# Edits to a minibinder against a RelE/ParE family toxin

The starting design was an 82-residue minibinder, modelled with its fourth strand paired against a strand of its target, a type II toxin-antitoxin system RelE/ParE family toxin from Pseudomonadota.

Target sequence: MALLVRIKPRAERQIDAAASWWRENRPAAPGAIRSDLKAALEALVEQPGIGTLVENARDPETRRLYLARTSYFVYYRPRGKYLEVVAFWHSSRESGPSV

Starting design: GVSLKLYMNVDPPERFGDNFFLFRFRVERDDDDGDDEDDDDDDPYSILIPADPEEITDEELIEIAKELMKEIFEELLEEANQ

Co-folded model of the target and the binder:
């Protein structure tokens, strides 16, 4: 049985902000943020290990997956029967999210 | 102790891509006095349930979502009362 997914409120806010910005500033592919996130989550519930462990995270099981079209990382970790999404973060930012 | 309220809208189920259904819910504290400026408790959680729409009815899916939200609500209530 595939993992369930839950998206924490901070990550939801970050995804919404990214999607809104993308729609306004990259109109050739206005749905790319959510479309690429959907595909990533489908892959991650099957193979959660494909992301890279986040160095010095507060939770040592936190991983991130690079979404190349948009240059965002999705940050996630296992939590019982859930794959828990904890942040959504542009790769160009100097500091990563608190995870 | 802390009192929490669960707000959810489960009907109709919303699709998320080909393989998931999306449900959202919000949990509020009753004793929040409204002077918190950055209160994440007001933002929704999302749950994605993997299911084939040809293999599950809306009623079955809503019941699964309600059970999952109850479990998460109970986790949050335990955390708030520790």
């Amino acid at each position: 049985m595939a993992l369930l997914v839950r998206i924490k409120p901070r990550a939801e806010r970050q995804i919404d902000a990214a999607a809104s910005w993308w729609r306004e500033n990259r109109p050739a592919a206005p749905g790319a943020i959510r479309s690429d996130l959907k595909a990533a989550l489908e892959a991650l519930v099957e193979q959660p290990g494909i992301g890279t462990l986040v160095e010095n995270a507060r939770d040592p099981e936190t991983r991130r997956l690079y979404l190349a079209r948009t240059s965002y990382f999705v940050y996630y970790r296992p939590r019982g029967k859930y794959l828990e999404v904890v942040a959504f973060w542009h790769s160009s930012r100097e500091s990563g999210p608190s995870v | 102790g802390v009192s929490l309220k669960l707000y959810m809208n489960v009907d109709p189920p919303e699709r998320f891509g080909d393989n998931f259904f999306l449900f959202r819910f919000r949990v509020e504290r009753d004793d929040d006095d409204g002077d918190d400026e950055d209160d994440d408790d007001d933002d929704p959680y999302s749950i994605l349930i993997p299911a084939d729409p040809e293999e599950i009815t809306d009623e079955e899916l809503i019941e699964i979502a309600k059970e999952l939200m109850k479990e998460i609500f109970e986790e949050l209530l335990e955390e708030a009362n520790q």

All structures and binding changes here came from a computer model's assessment of each variant's interface, not from measurement.

The binder's Ser46 and Leu48 made backbone hydrogen bonds to target Ile7 and Val5, while its Ile49, Pro50 and Leu68 gathered around target Leu4. Binder Phe16 and Phe20 rested on a target helix carrying Lys38, Leu41, Glu42 and Val45. An acidic binder loop reached target Arg13, and glutamates on the binder's helix paired with target Arg6 and Lys81. Each mutant was built on, and compared with, the best design so far, the current lead.

1. I49R/L68G changed a strand residue and a helix residue that both lay against target Leu4. The mutant scored far below the starting design. The model could not place it reliably, so its contacts were unknown. Losing hydrophobic cover around that leucine was a plausible cause, though glycine may also have destabilized the binder's helix.

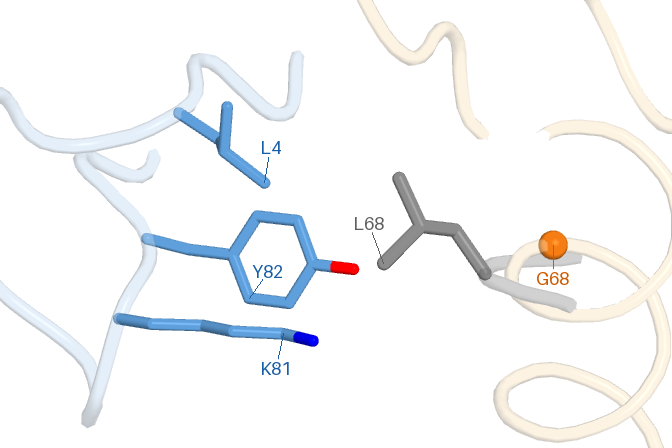
The L68G edit near target Leu4, Lys81 and Tyr82, with the old side chain in gray, the new residue in orange and target residues in blue. Here and below, any dashes link polar atoms that lie close in one sampled model; some don't hold up in repeat predictions, and the text doesn't count them.

2. D42Y/Y45S replaced a loop aspartate with no consistent partner and a strand tyrosine that leaned on target Pro9. The pair was predicted to strengthen binding greatly, and the mutant became the current lead. Tyr42 only grazed target Pro9, Ser45 sat against target Lys8 and Pro9, and binder Ile47 now reached target Arg6. A smaller residue at 45 may have let the strands settle together, but neither edit was tested alone.

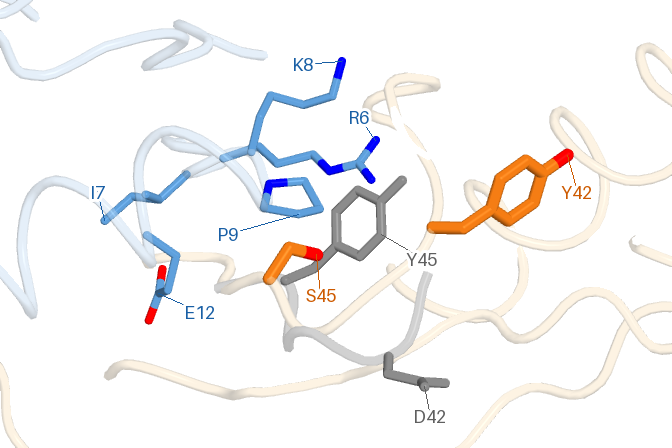
Y45S and D42Y beside target Arg6, Ile7, Lys8, Pro9 and Glu12.

3. I47Y/L48M altered the middle of the pairing strand, where Ile47 touched target Arg6 and Leu48 met target Val5 through both packing and a backbone hydrogen bond. This was a far poorer predicted binder than the current lead. No dependable complex emerged. Either a bulky ring or a longer, more flexible chain could have disturbed the strand pairing.

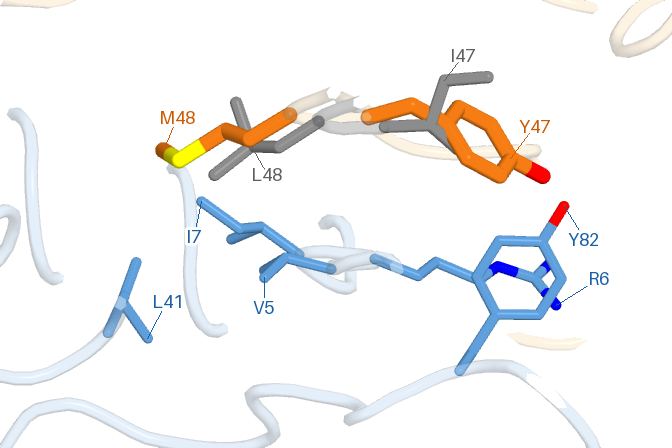
L48M and I47Y with target Val5, Arg6, Ile7, Leu41 and Tyr82.

4. S45R put arginine in place of the serine lying against target Lys8 and Pro9. It underperformed in silico by a wide margin. Arg45 kept only the proline contact, and binder Ile72 came away from target Arg6. A long, positive side chain probably fitted badly so near the target's own Arg6 and Lys8.

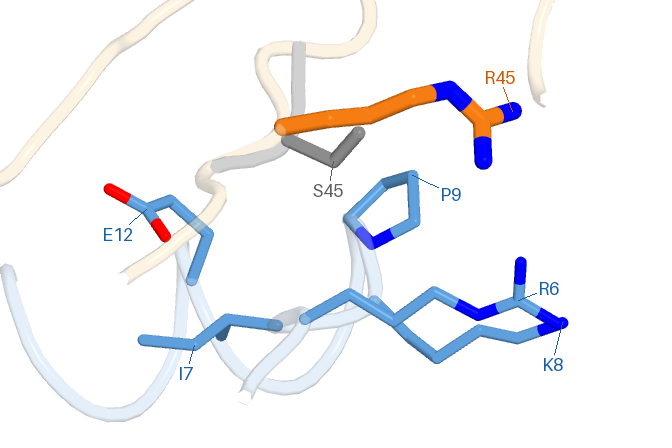
S45R alongside target Arg6 through Pro9 and Glu12.

5. Y42L/L48F exchanged the tyrosine that brushed target Pro9 and the leucine paired with target Val5. Together the edits were expected to hurt binding considerably. Leu42 found no lasting partner, whereas Phe48 kept the backbone bond and touched target Val5, Ile7 and Leu41. Binder Ile47, however, lost target Arg6. The ring may have shifted the strand despite its added contacts, although the loop edit could also have been responsible.

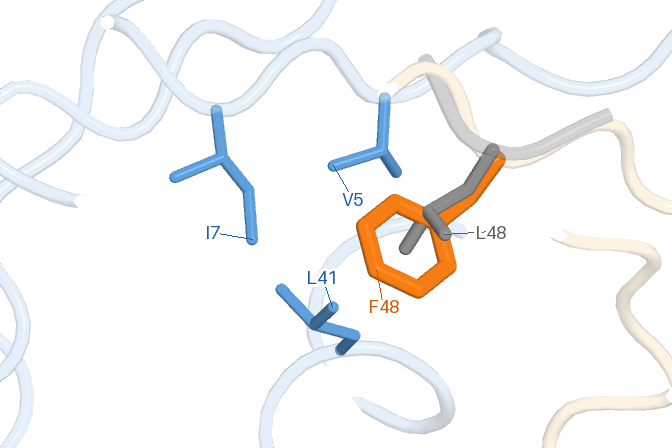
L48F among target Val5, Ile7 and Leu41.

6. S45P placed proline where serine had touched target Lys8 and Pro9. Binding was predicted to weaken sharply. Pro45 lay against target Arg6 instead, and the interface rearranged: binder Ile47 and Glu71 gained target Tyr82, while binder Phe20, Leu68 and Ile72 lost target Val5, Leu4 and Arg6, respectively. Proline restricts the backbone and lacks an amide hydrogen, so it likely distorted this end of the strand.

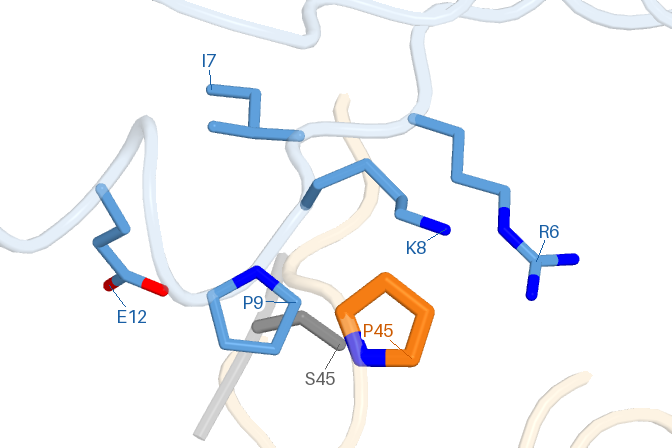
S45P with target Arg6, Ile7, Lys8, Pro9 and Glu12.

7. P50I replaced the proline at the strand's other end, which rested on target Ala2 and Leu4. The mutant outperformed the current lead in silico and took its place, carrying D42Y/Y45S with it. Ile50 formed a backbone hydrogen bond with target Leu3 and nestled against Leu41, Glu42 and Val45 of the target helix. Binder Ser45 also gained hydrogen bonds to target Arg6 and the backbone of Ile7. Isoleucine apparently offered two things, a backbone able to extend the pairing and a hydrophobic side chain to cover the helix.

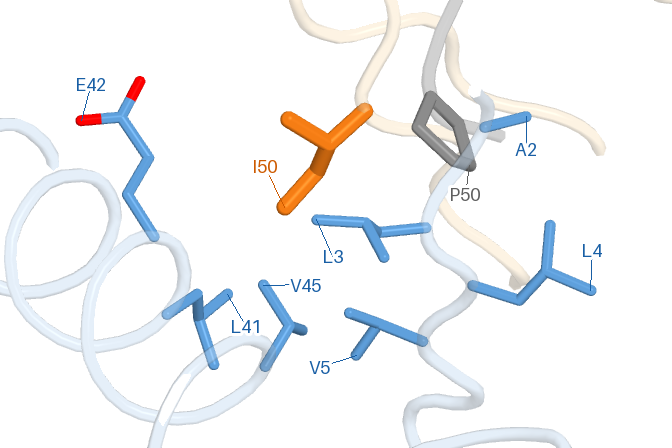
P50I with target Ala2 through Val5, Leu41, Glu42 and Val45.

8. F16I/D43G changed Phe16, which lay on target Lys38 and hydrogen-bonded to it through its backbone, and Asp43, which touched target Pro9 and formed a salt bridge with Arg13. The mutant scored far below the new lead. Ile16 and Gly43 made only glancing contacts, and binder Asp41 lost its salt bridge to target Lys8. With two sites loosened together, either edit could have accounted for the drop.

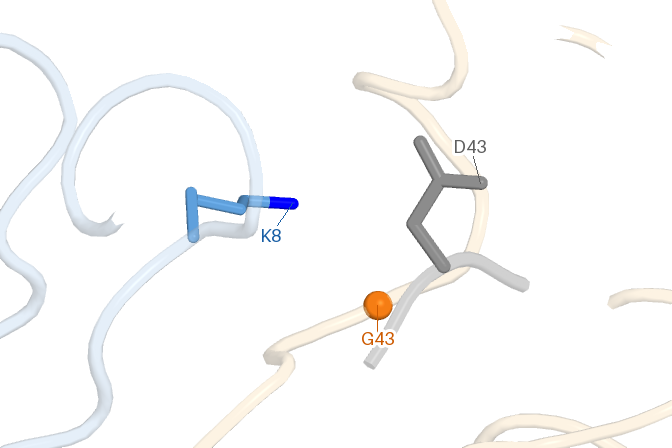
D43G near target Lys8, with the old binder laid onto the new pose.

9. D40V/I56L edited two loop residues. Asp40 had touched target Pro9, hydrogen-bonded to the backbone of Arg10 and paired with Arg13, while Ile56 had skimmed target Ala2. The result was a poorer predicted binder. Leu56 behaved much like isoleucine, but Val40 scarcely reached target Pro9 and Arg13. The missing carboxylate seemed the likelier cause, though it was not isolated.

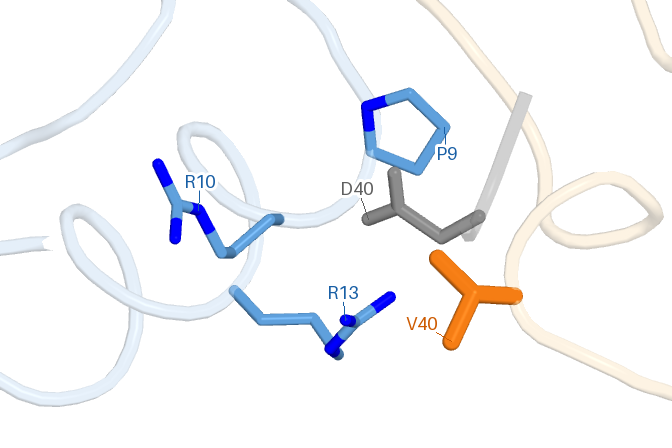
D40V beside target Pro9, Arg10 and Arg13.

10. F16W/D38Y enlarged the ring on target Lys38 and replaced a loop aspartate that had no regular contact. Predicted binding was essentially unchanged, and the current lead stayed. Trp16 preserved both the packing and the backbone hydrogen bond, and Tyr38 just brushed target Arg13. Either aromatic ring seemed able to lie along the lysine's hydrocarbon stem.

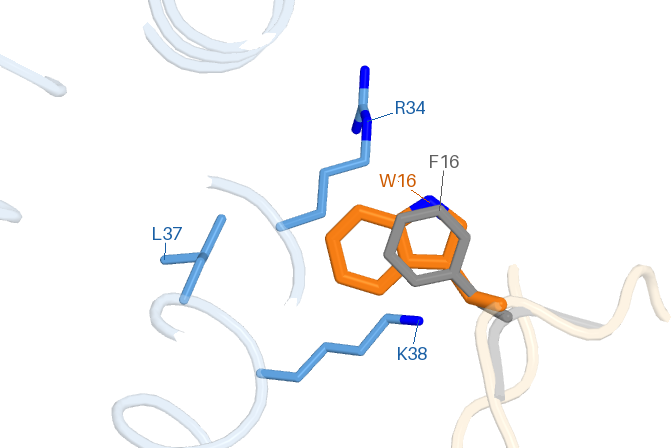
F16W near target Arg34, Leu37 and Lys38.

11. I47V/L68E shortened the residue on target Arg6 and put a charge where leucine had touched target Leu4 and Tyr82. The combination was predicted to weaken binding greatly. Val47 made only faint contact with target Leu4 and Val5. Glu68 stayed on target Leu4 and gained a salt bridge to Arg6, but left Tyr82. The new ion pair may not have repaid the cost of placing a carboxylate in a hydrophobic patch.

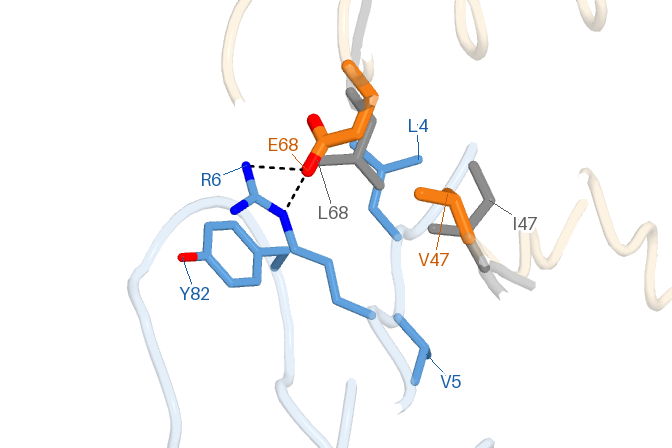
L68E and I47V with target Leu4, Val5, Arg6 and Tyr82.

12. D43G, now alone, removed the side chain that met target Pro9 and Arg13. It underperformed heavily in silico. Gly43 hardly touched target Lys8 and Pro9. Binder Asp39 took over the old contacts, but binder Asp41, Ser45 and Ser46 lost their polar links to target Lys8, Arg6 and Glu12, respectively. Asp43 therefore seemed to organize the loop, and its loss could have sufficed to explain mutant 8.

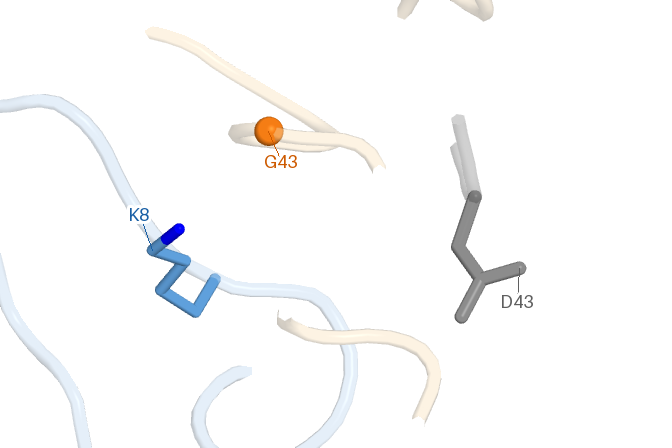
D43G and target Lys8, with the old binder superimposed on the new pose.

13. I47V/I50K changed the isoleucine on target Arg6 and the one covering target Leu41, Glu42 and Val45. This mutant was a much poorer predicted binder. Val47 retained its contact. Lys50 kept the backbone bond to target Leu3, but traded the helix patch for packing against Leu3 and a salt bridge with target Glu46. That suggested backbone pairing was not enough at 50 without hydrophobic cover.

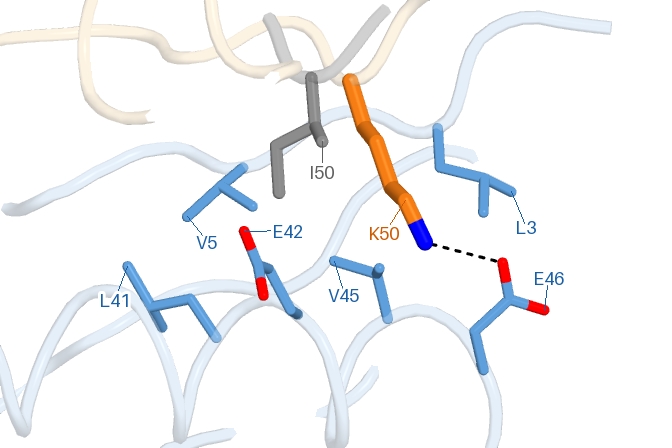
I50K among target Leu3, Val5, Leu41, Glu42, Val45 and Glu46.

14. S45M replaced a serine that by now hydrogen-bonded to target Arg6 and the Ile7 backbone, besides touching Pro9. The edit was expected to hurt binding severely. Met45 stayed against the proline but made neither hydrogen bond. Since methionine is uncharged, the trouble it shared with arginine was probably bulk, loss of the hydroxyl, or both.

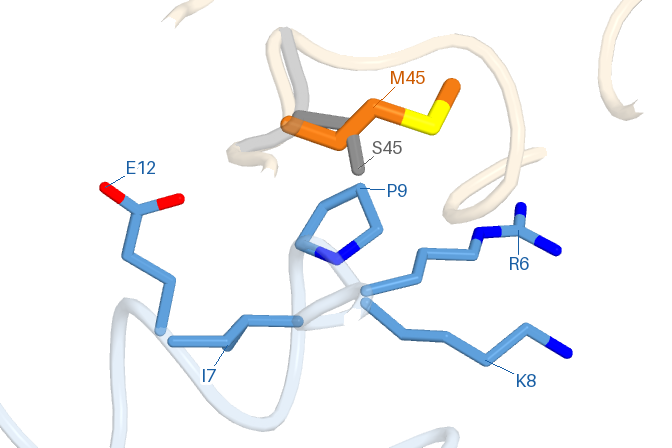
S45M next to target Arg6 through Pro9 and Glu12.

15. P44E/I47V altered a loop proline in slight contact with target Pro9 and Glu12, along with the isoleucine on target Arg6. The mutant scored about level with the current lead and was not carried forward. Glu44 grazed target Pro9, and Val47 lightly touched target Val5 and Arg6. Position 44 appeared peripheral enough to accept a charge.

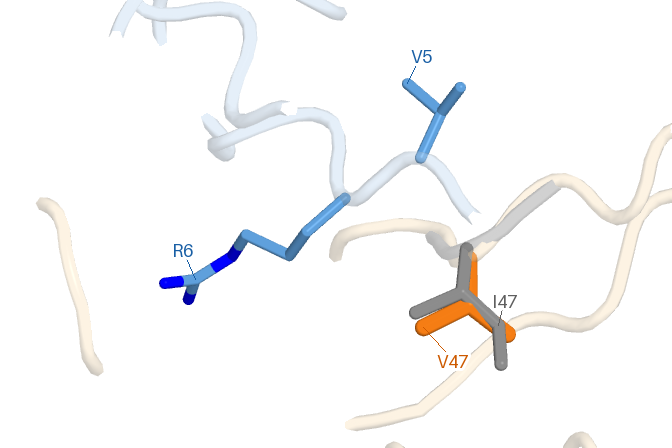
I47V beside target Val5 and Arg6.

16. D41L/I47H replaced the aspartate paired with target Lys8 and the isoleucine against target Arg6. Binding was predicted to weaken drastically. The model found no convincing arrangement, leaving no contacts to explain the result. Losing a salt bridge and putting a polar ring in the strand were both plausible causes.

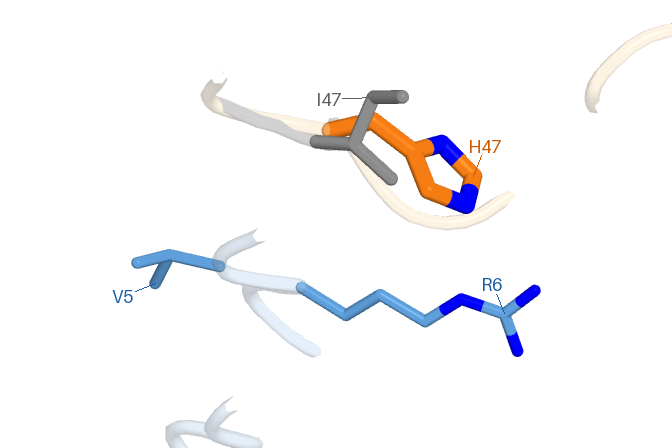
I47H with target Val5 and Arg6.

17. I47V by itself trimmed one carbon from the side chain on target Arg6. It made no appreciable difference in silico, and the current lead was retained. Val47 still lay against the arginine, so either branched hydrophobic residue seemed to serve. This pointed to L68E and I50K as the likely sources of the losses in mutants 11 and 13.

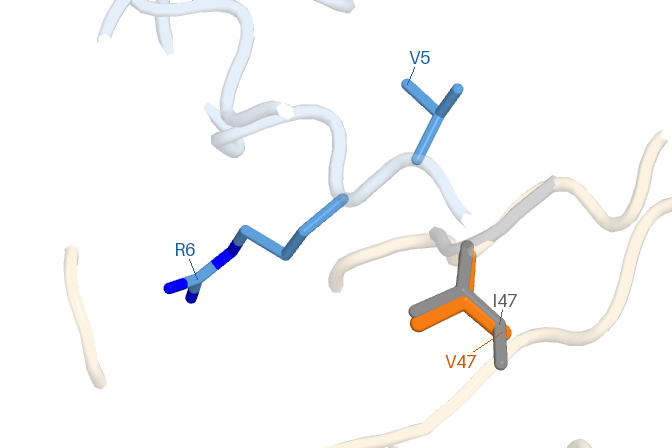
I47V alongside target Val5 and Arg6.

18. P44E/S45F changed the proline skirting target Pro9 and Glu12 and the serine bonded to target Arg6 and Ile7. The mutant scored far below the current lead. Its position on the target was too uncertain to assign contacts. Because P44E had been tolerated in mutant 15, phenylalanine was the likelier cause, consistent with the other large residues at 45.

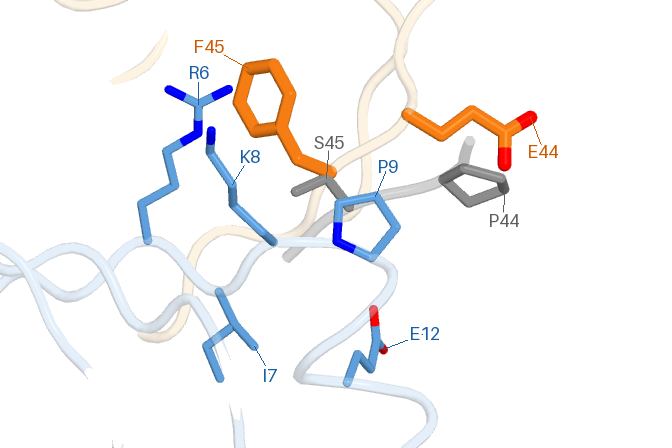
S45F and P44E near target Arg6, Ile7, Lys8, Pro9 and Glu12.

The best design overall was mutant 7, carrying D42Y/Y45S/P50I. It was a far better predicted binder than the starting design, and its interface was modelled with confidence.

Final design: GVSLKLYMNVDPPERFGDNFFLFRFRVERDDDDGDDEDDDDYDPSSILIIADPEEITDEELIEIAKELMKEIFEELLEEANQ

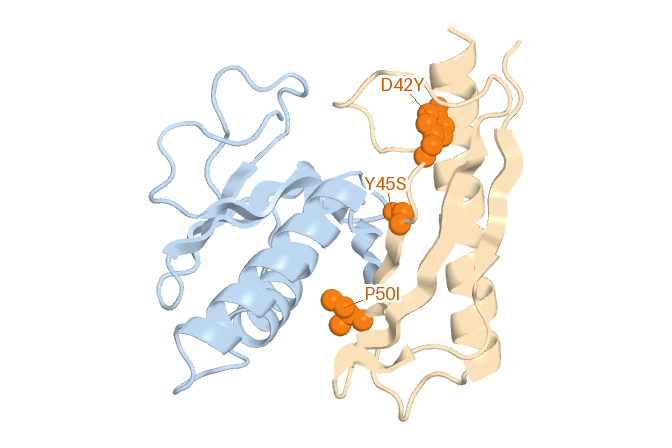
The whole final complex, with the target in pale blue, the binder in pale orange and side chains that differ from the start as orange spheres.

The predictions favored a binder strand whose residues 46, 48 and 50 paired with the backbone of target Ile7, Val5 and Leu3. Along that strand they preferred a small, hydrogen-bonding serine at 45, isoleucine or valine at 47, and a hydrophobic isoleucine at 50 to cover the target helix. Around it, the best design kept hydrophobic Ile49, Ile64 and Leu68 on target Leu4, and aromatic rings at binder positions 16 and 20 against the target helix. Binder Asp40, Asp41 and Asp43 met target Lys8 and Arg13, with the clearest evidence supporting Asp43.

The predictions disfavored proline at either end of the pairing strand, large side chains at 45 and glycine at 43. Less directly, through paired edits, they argued against charges at binder positions 49, 50 and 68, rings at 47 and replacements for Leu48. Added contacts alone were a poor guide, since mutants that traded hydrophobic packing for a new salt bridge were much poorer predicted binders.